# Variants of a minibinder against a phage recombination protein

The starting design is a 90-residue minibinder that rests its first and third helices against strands and loops of a phage recombination protein from Caudoviricetes. The target sequence may represent a single domain.

Target: MTELDINIELAKSLGYEYTVENQGFKLFVYINGLKFDPCNNINQAWVLMLDHDISVTKTSNDTFIGLHCLGSRYNNFDNENLCCDDWVEDKKPLVAAMKTILKIRS

Starting design: SERARALAEAEKIVRNFRRAAEFPGPEGRELVLEIADLVAGRARRGVTDEDLDFFRRAVERLLLAGIRDPDGAAPTVRRVLDEVRRYVAQ

Computed backbone of the complex, before any changes:
Amino acid sequence: MTELDINIELAKSLGYEYTVENQGFKLFVYINGLKFDPCNNINQAWVLMLDHDISVTKTSNDTFIGLHCLGSRYNNFDNENLCCDDWVEDKKPLVAAMKTILKIRS
Amino acid sequence: SERARALAEAEKIVRNFRRAAEFPGPEGRELVLEIADLVAGRARRGVTDEDLDFFRRAVERLLLAGIRDPDGAAPTVRRVLDEVRRYVAQ
């Protein structure tokens, strides 16, 4: 699954009208005339991560996991426990996070 | 049905234990796989949402221990195994 495929599937899952445009021999996703590339744009990824309770942590093997934790929905003062729901590993941290969002939304 | 949904969630958790076993060193790996078998056995007898939450927390502890320090994860995994044994025995 390419980064373009991930960005397309995210746009679909989130219910956006999108286009795929060629720019400099590379295809990009656009939503309302703006490039949508959460696989490489940390500001876009951060918003999606906050909305889906995703964290990213580095492994000892120079990879990253995007971790979805259900327990983060409770008030921090009342409950400190986190519950792992699922994760995806990738060499790129934002890709790991975006793949995890797609997995939990499927 | 609610029972079928809970079983499906438990089967996902068992698969996640087996996925998490890929990160620790050999001793830790074998212990995580033992945990997966215990949870699978318990799930066949029925599980509640409270049980599922307990098992998800266990997966996270094992995952984080294995990715942060594969060779040093075994003591943590053994503690989690003991906790799961006690939990499923009730």

Binder helix 1 runs along the target strand from Asp85 to Glu89, while helix 3 reaches from the target's Leu82–Cys84 loop to its Ser60. Both helices touch target Trp87. All structures and effects on binding described here are computed, and none has been tested by experiment.

## 1. Position 23

The first design has tyrosine in place of Phe23, a helix 1 residue that lies against target Glu89. In the model, this mutation appears to enhance binding greatly. The tyrosine keeps that contact, adds a hydrogen bond to Glu89 and also touches target Trp87. Its hydroxyl probably suits the acidic neighbor better than a bare ring does. This design becomes the current lead.

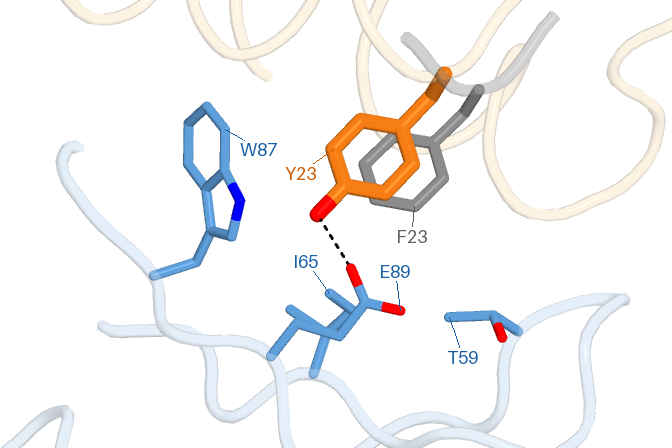
Tyrosine (orange) in place of Phe23 (gray), with target Thr59, Ile65, Trp87 and Glu89 (blue). In every panel, a dashed line is a polar contact in that particular model; the description keeps to bonds found in a majority of the models.

## 2. Positions 59 and 62

Helix 3 receives leucine in place of Val59, which touches target Trp87, and valine in place of Leu62, which has no persistent target contact. Set against the current lead, this variant is a stronger predicted binder. Leu59 reaches target Cys84, binder Arg56 gains a backbone hydrogen bond to that cysteine, and binder Ile67 meets target Ile65. The helix may be better seated, although neither mutation is tested alone. Both are carried forward.

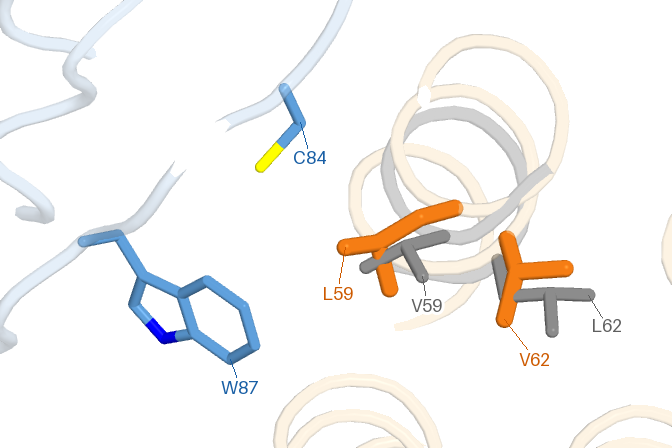
Leucine in place of Val59 and valine in place of Leu62, with target Cys84 and Trp87.

## 3. Position 60

This design has leucine in place of Glu60, a helix 3 residue that touches target Leu82 and Cys84 and hydrogen-bonds to the Cys83 backbone. In predicted binding, it is an improvement over the current lead. Leucine gives up the hydrogen bond but nestles among target Leu67, Leu82, Cys83 and Cys84. This largely nonpolar patch probably accepts a hydrocarbon more readily than a carboxylate, which is costly to remove from water. The mutation joins the lead.

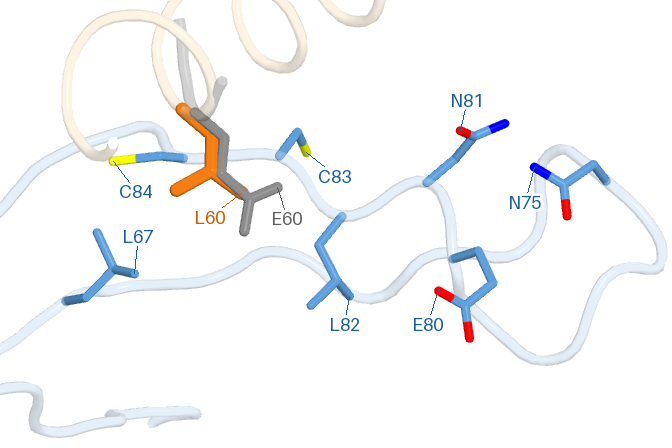
Leucine in place of Glu60, with target Leu67, Leu82, Cys83 and Cys84.

## 4. Positions 23 and 60

Arginine in place of Tyr23 is combined with lysine in place of Leu60. In the lead, the tyrosine hydrogen-bonds to target Trp87 and Glu89, and the leucine covers the nonpolar patch. The computed affinity comes out far behind that of the lead, which stands. Arg23 forms a salt bridge with target Glu89 but loses Trp87, while Lys60 bonds to the target's Asn79 backbone and leaves its Leu67 and Cys83. The new polar contacts apparently cannot repay the lost packing.

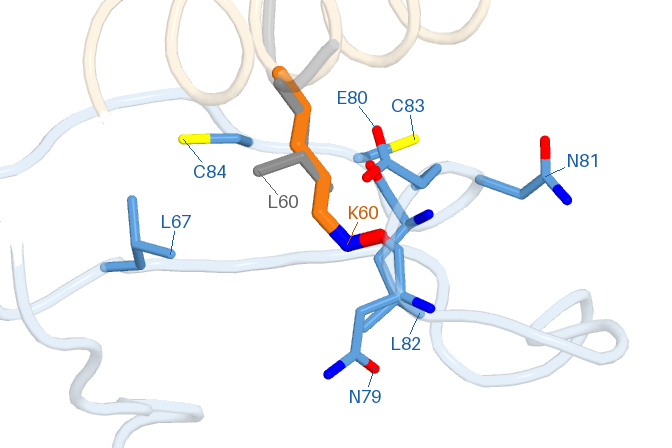
Lysine in place of Leu60, with target Leu67, Asn79, Leu82 and Cys84.

## 5. Position 57

Helix 3 takes asparagine in place of Arg57, which lies against target Asn81 and Cys83. When binding is modeled, the result is parity with the current lead. Asparagine hydrogen-bonds to the target backbone at Glu80 and Leu82, seemingly an even exchange for the arginine's packing. The mutation is not retained.

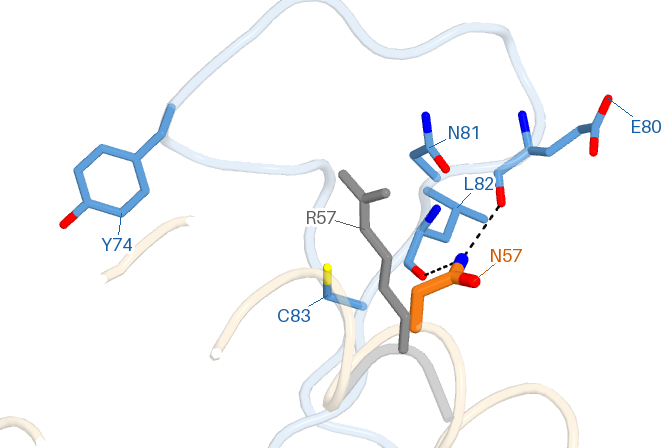
Asparagine in place of Arg57, with target Glu80, Asn81, Leu82 and Cys83.

## 6. Position 57

Proline in place of Arg57 alters the same contact with target Asn81 and Cys83. As modeled, it appears to impair binding, and the lead is unchanged. Proline touches only Cys83, and binder Asp53 and Leu59 lose target Tyr74 and Trp87, respectively. Since asparagine is tolerated here, the likely cause is distortion of the helix by proline, which lacks a backbone amide hydrogen.

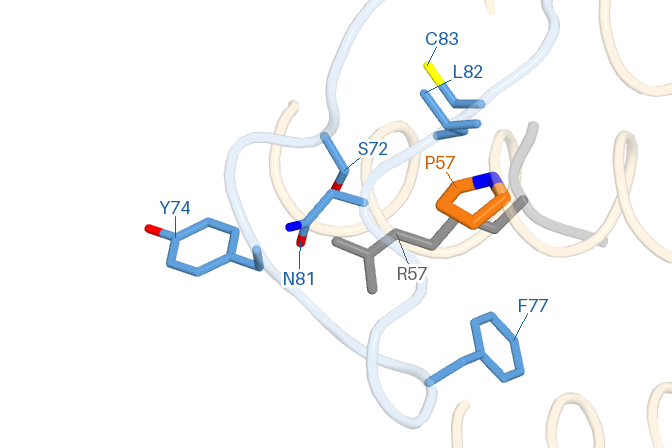
Proline in place of Arg57, with target Tyr74, Asn81 and Cys83.

## 7. Position 53

Here helix 3 carries tyrosine in place of Asp53, which rests on target Tyr74. Set against the current lead, the variant is predicted to be an equivalent binder. The new tyrosine touches target Cys83 and hydrogen-bonds to Ser72 and the Asn81 backbone. These bonds may merely replace ones made with water, and the lead keeps aspartate.

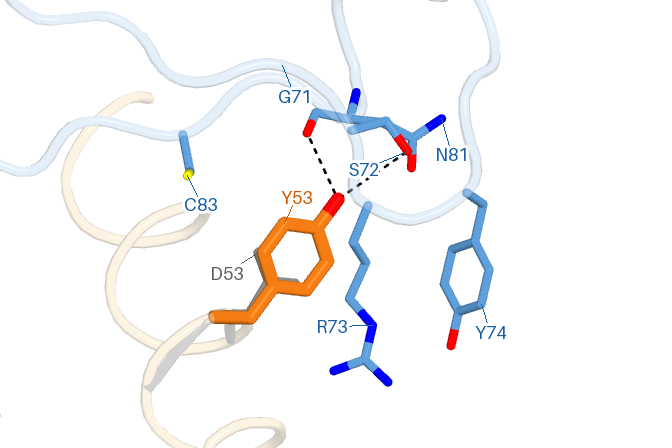
Tyrosine in place of Asp53, with target Ser72, Tyr74, Asn81 and Cys83.

## 8. Positions 19 and 56

This design has leucine in place of both Arg19 and Arg56. From helix 1, Arg19 forms a salt bridge with target Asp86, lies on Trp87 and bonds to its backbone, despite the nearby positive charge of target Lys103. Arg56 lines the target from Cys83 to Asp85. In predicted binding, the pair is a large step backward from the lead and is dropped. Leu19 keeps only the packing against Trp87, whereas Leu56 preserves most of the earlier contacts, so position 19 is the likelier cause.

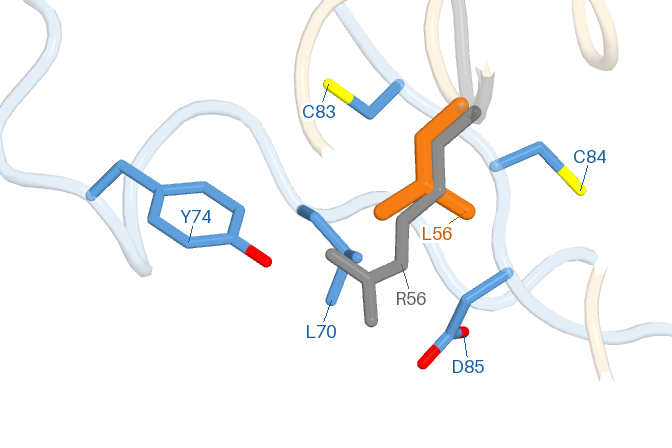
Leucine in place of Arg56, with target Cys83, Cys84 and Asp85.

## 9. Positions 19 and 68

Histidine in place of Arg19, the partner of target Asp86, accompanies methionine in place of Arg68, a helix 3 residue that grazes target Ser60. The expected affinity falls far behind the lead's, and neither mutation is kept. Met68 remains peripheral. His19 touches target Trp87 but makes neither of arginine's polar contacts, probably because it is shorter and mostly uncharged.

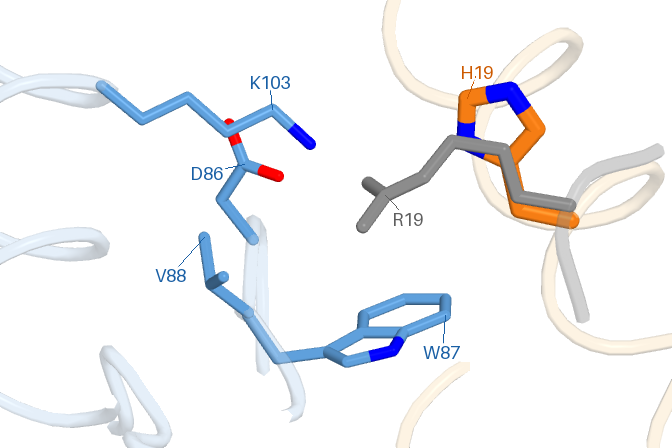
Histidine in place of Arg19, with target Asp86, Trp87 and Lys103.

## 10. Positions 19 and 60

Tyrosine in place of Arg19 and tryptophan in place of Leu60 change the residues facing target Asp86 and the nonpolar patch. The modeled result is a large loss of binding relative to the lead, which is retained. Tyr19 lies on target Trp87 without the salt bridge or backbone bond. Trp60 keeps much of the patch and bonds to the target's Asn79 backbone, but binder Leu63 loses target Ile65. Any cost of tryptophan's bulk cannot be separated from removal of the arginine.

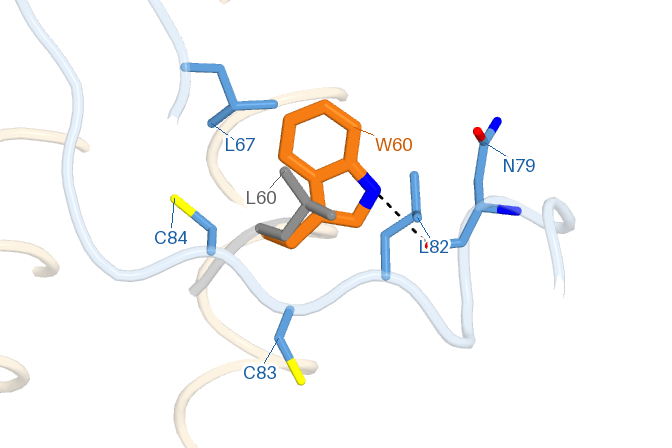
Tryptophan in place of Leu60, with target Leu67, Asn79, Leu82 and Cys84.

## 11. Position 23

The mutation is valine in place of Tyr23, whose ring and hydroxyl engage target Trp87 and Glu89. In the model it appears to weaken binding, so tyrosine stays. Valine makes no lasting target contact, presumably because it lacks both the reach and the hydrogen-bonding group.

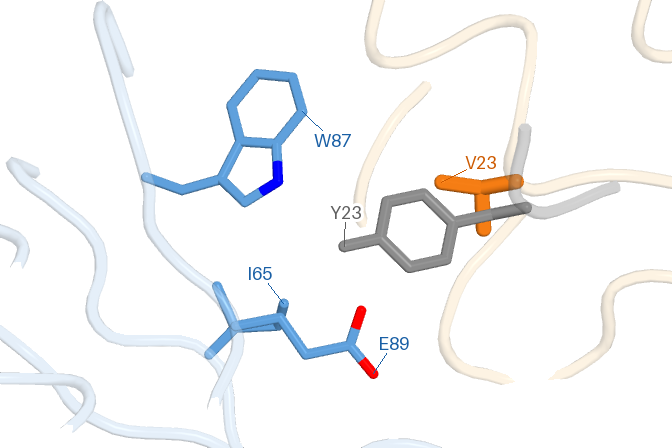
Valine in place of Tyr23, with target Ile65, Trp87 and Glu89.

## 12. Positions 19 and 57

Methionine stands in place of both Arg19, which engages target Asp86 and Trp87, and Arg57, which touches target Asn81 and Cys83. Against the current lead, this is a far weaker predicted binder and is set aside. Met57 reproduces the old contacts, while Met19 only rests on Trp87, again implicating the polar interactions of position 19.

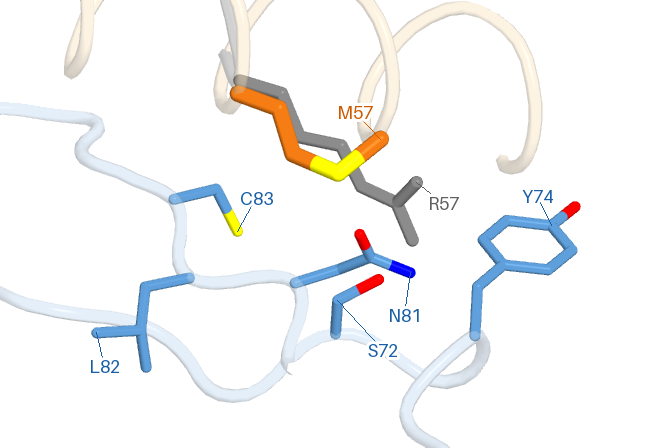
Methionine in place of Arg57, with target Asn81, Leu82 and Cys83.

## 13. Position 19

Glutamine in place of Arg19 changes the partner of target Asp86 and Trp87 on its own. In computed binding, it is a major step back from the lead, which keeps arginine. Glutamine still touches Trp87, but the salt bridge and backbone hydrogen bond disappear, as does binder Lys12's packing against Asp86. Polarity alone thus seems insufficient without arginine's charge and length, and losing this arginine could account for the paired designs that also replace it.

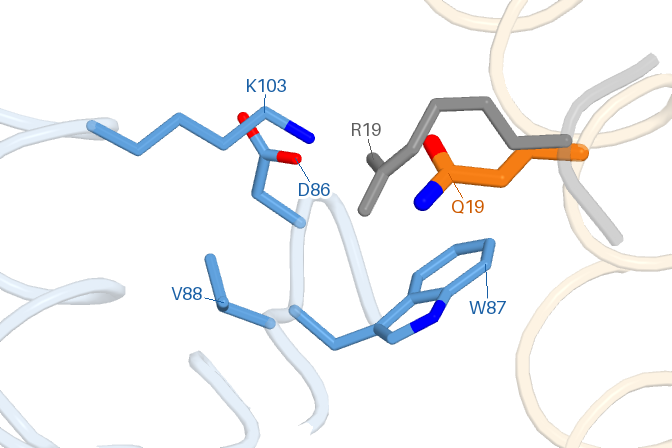
Glutamine in place of Arg19, with target Asp86, Trp87 and Lys103.

## 14. Positions 53 and 63

Helix 3 receives glutamate in place of Asp53, which touches target Tyr74, and proline in place of Leu63, which contacts target Ile65 and Trp87. The predicted affinity comes out far behind, leaving the lead unchanged. The binder cannot be placed reliably, so no contacts explain the result. Proline may disrupt the helix and its nonpolar packing, but its effect is not isolated.

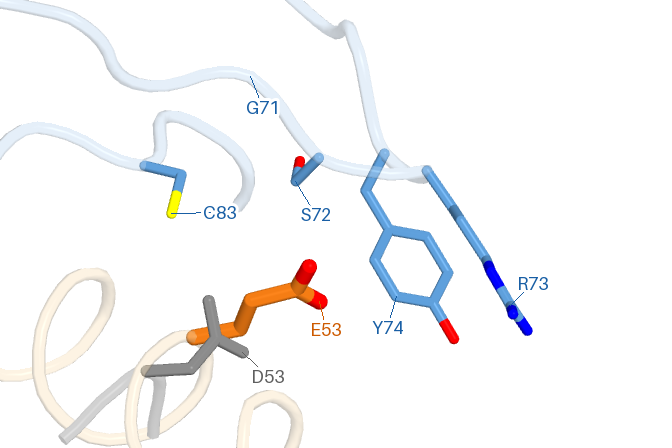
Glutamate in place of Asp53, with target Ser72, Arg73 and Tyr74.

## 15. Positions 20 and 63

This design pairs leucine in place of Ala20 with aspartate in place of Leu63. Both original residues touch target Trp87, from helices 1 and 3 respectively. The outcome for modeled binding is a large loss relative to the lead, and neither is adopted. No dependable binding arrangement emerges. Crowding at position 20 and a charge against nonpolar surface at position 63 are both plausible causes.

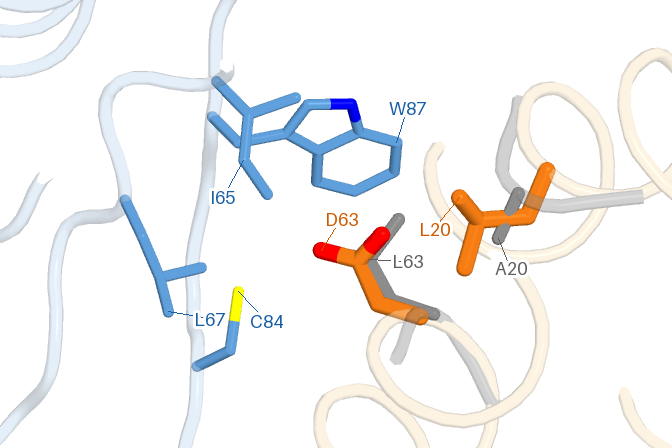
Aspartate in place of Leu63 and leucine in place of Ala20, overlaid on the earlier design's pose, with target Ile65, Leu67, Cys84 and Trp87.

## 16. Position 16

Helix 1 takes valine in place of Asn16, which hydrogen-bonds to the target's Asp85 backbone and touches its Trp87. The mutation is predicted to impair binding severely and is not kept. Valine still meets Trp87 but cannot form the hydrogen bond, and binder Lys12 loses its salt bridge to target Asp86. The asparagine probably helps align helix 1 along the strand.

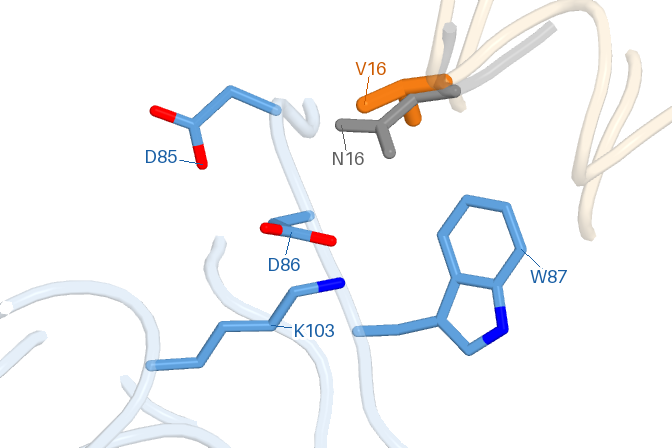
Valine in place of Asn16, with target Asp85, Asp86 and Trp87.

## 17. Position 68

This design has histidine in place of Arg68, which only brushes target Ser60. Set against the current lead, it is expected to bind equally well. Histidine hydrogen-bonds to target Thr57 and the Lys58 backbone, but such bonds at the interface edge may be too exposed to add much. The lead is unchanged.

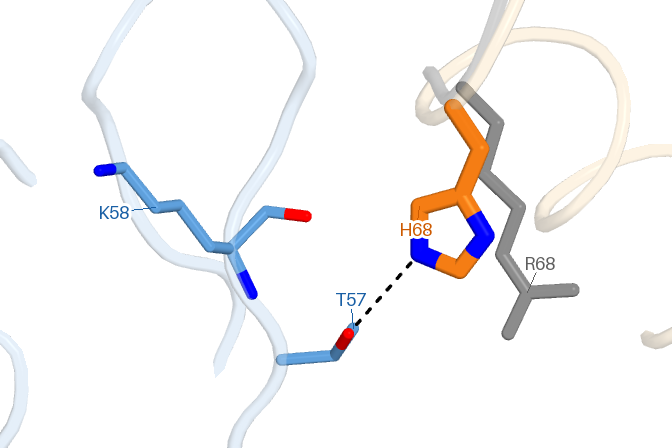
Histidine in place of Arg68, with target Thr57 and Lys58.

## The final design and what the target favors

The best design is design 3, with tyrosine in place of Phe23, leucine in place of Val59 and Glu60, and valine in place of Leu62. It is predicted to bind far better than the start, through a confidently modeled interface.

Final design: SERARALAEAEKIVRNFRRAAEYPGPEGRELVLEIADLVAGRARRGVTDEDLDFFRRALLRVLLAGIRDPDGAAPTVRRVLDEVRRYVAQ

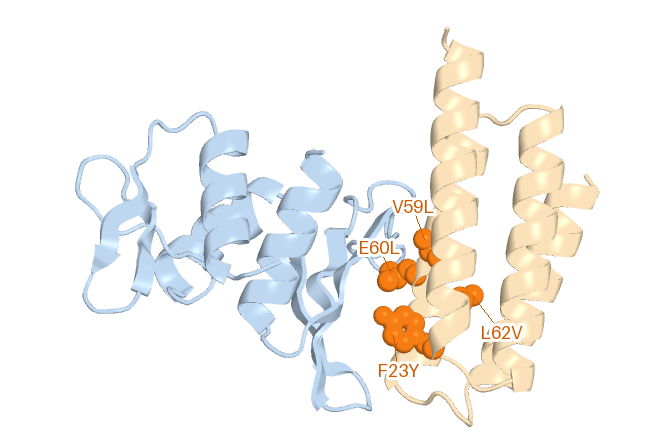
The final complex, with the target pale blue, the binder pale orange and side chains that differ from the start as orange spheres.

The predictions favor a binder that surrounds target Trp87 and satisfies the polar groups along its strand. On helix 1, that means asparagine at position 16 for the target's Asp85 backbone, arginine at 19 for its Asp86 side chain and Trp87 backbone, and tyrosine at 23 for its Trp87 and Glu89. On helix 3 they favor nonpolar packing, most clearly from leucine at 60, with the leucines at 59 and 63 supported only by paired mutations. Binder positions 53, 57 and 68 tolerate some change, but added hydrogen bonds there bring no predicted gain. The models argue against replacing Arg19, putting valine at 16 or 23, introducing proline into helix 3, and facing the target's nonpolar surface with charged side chains.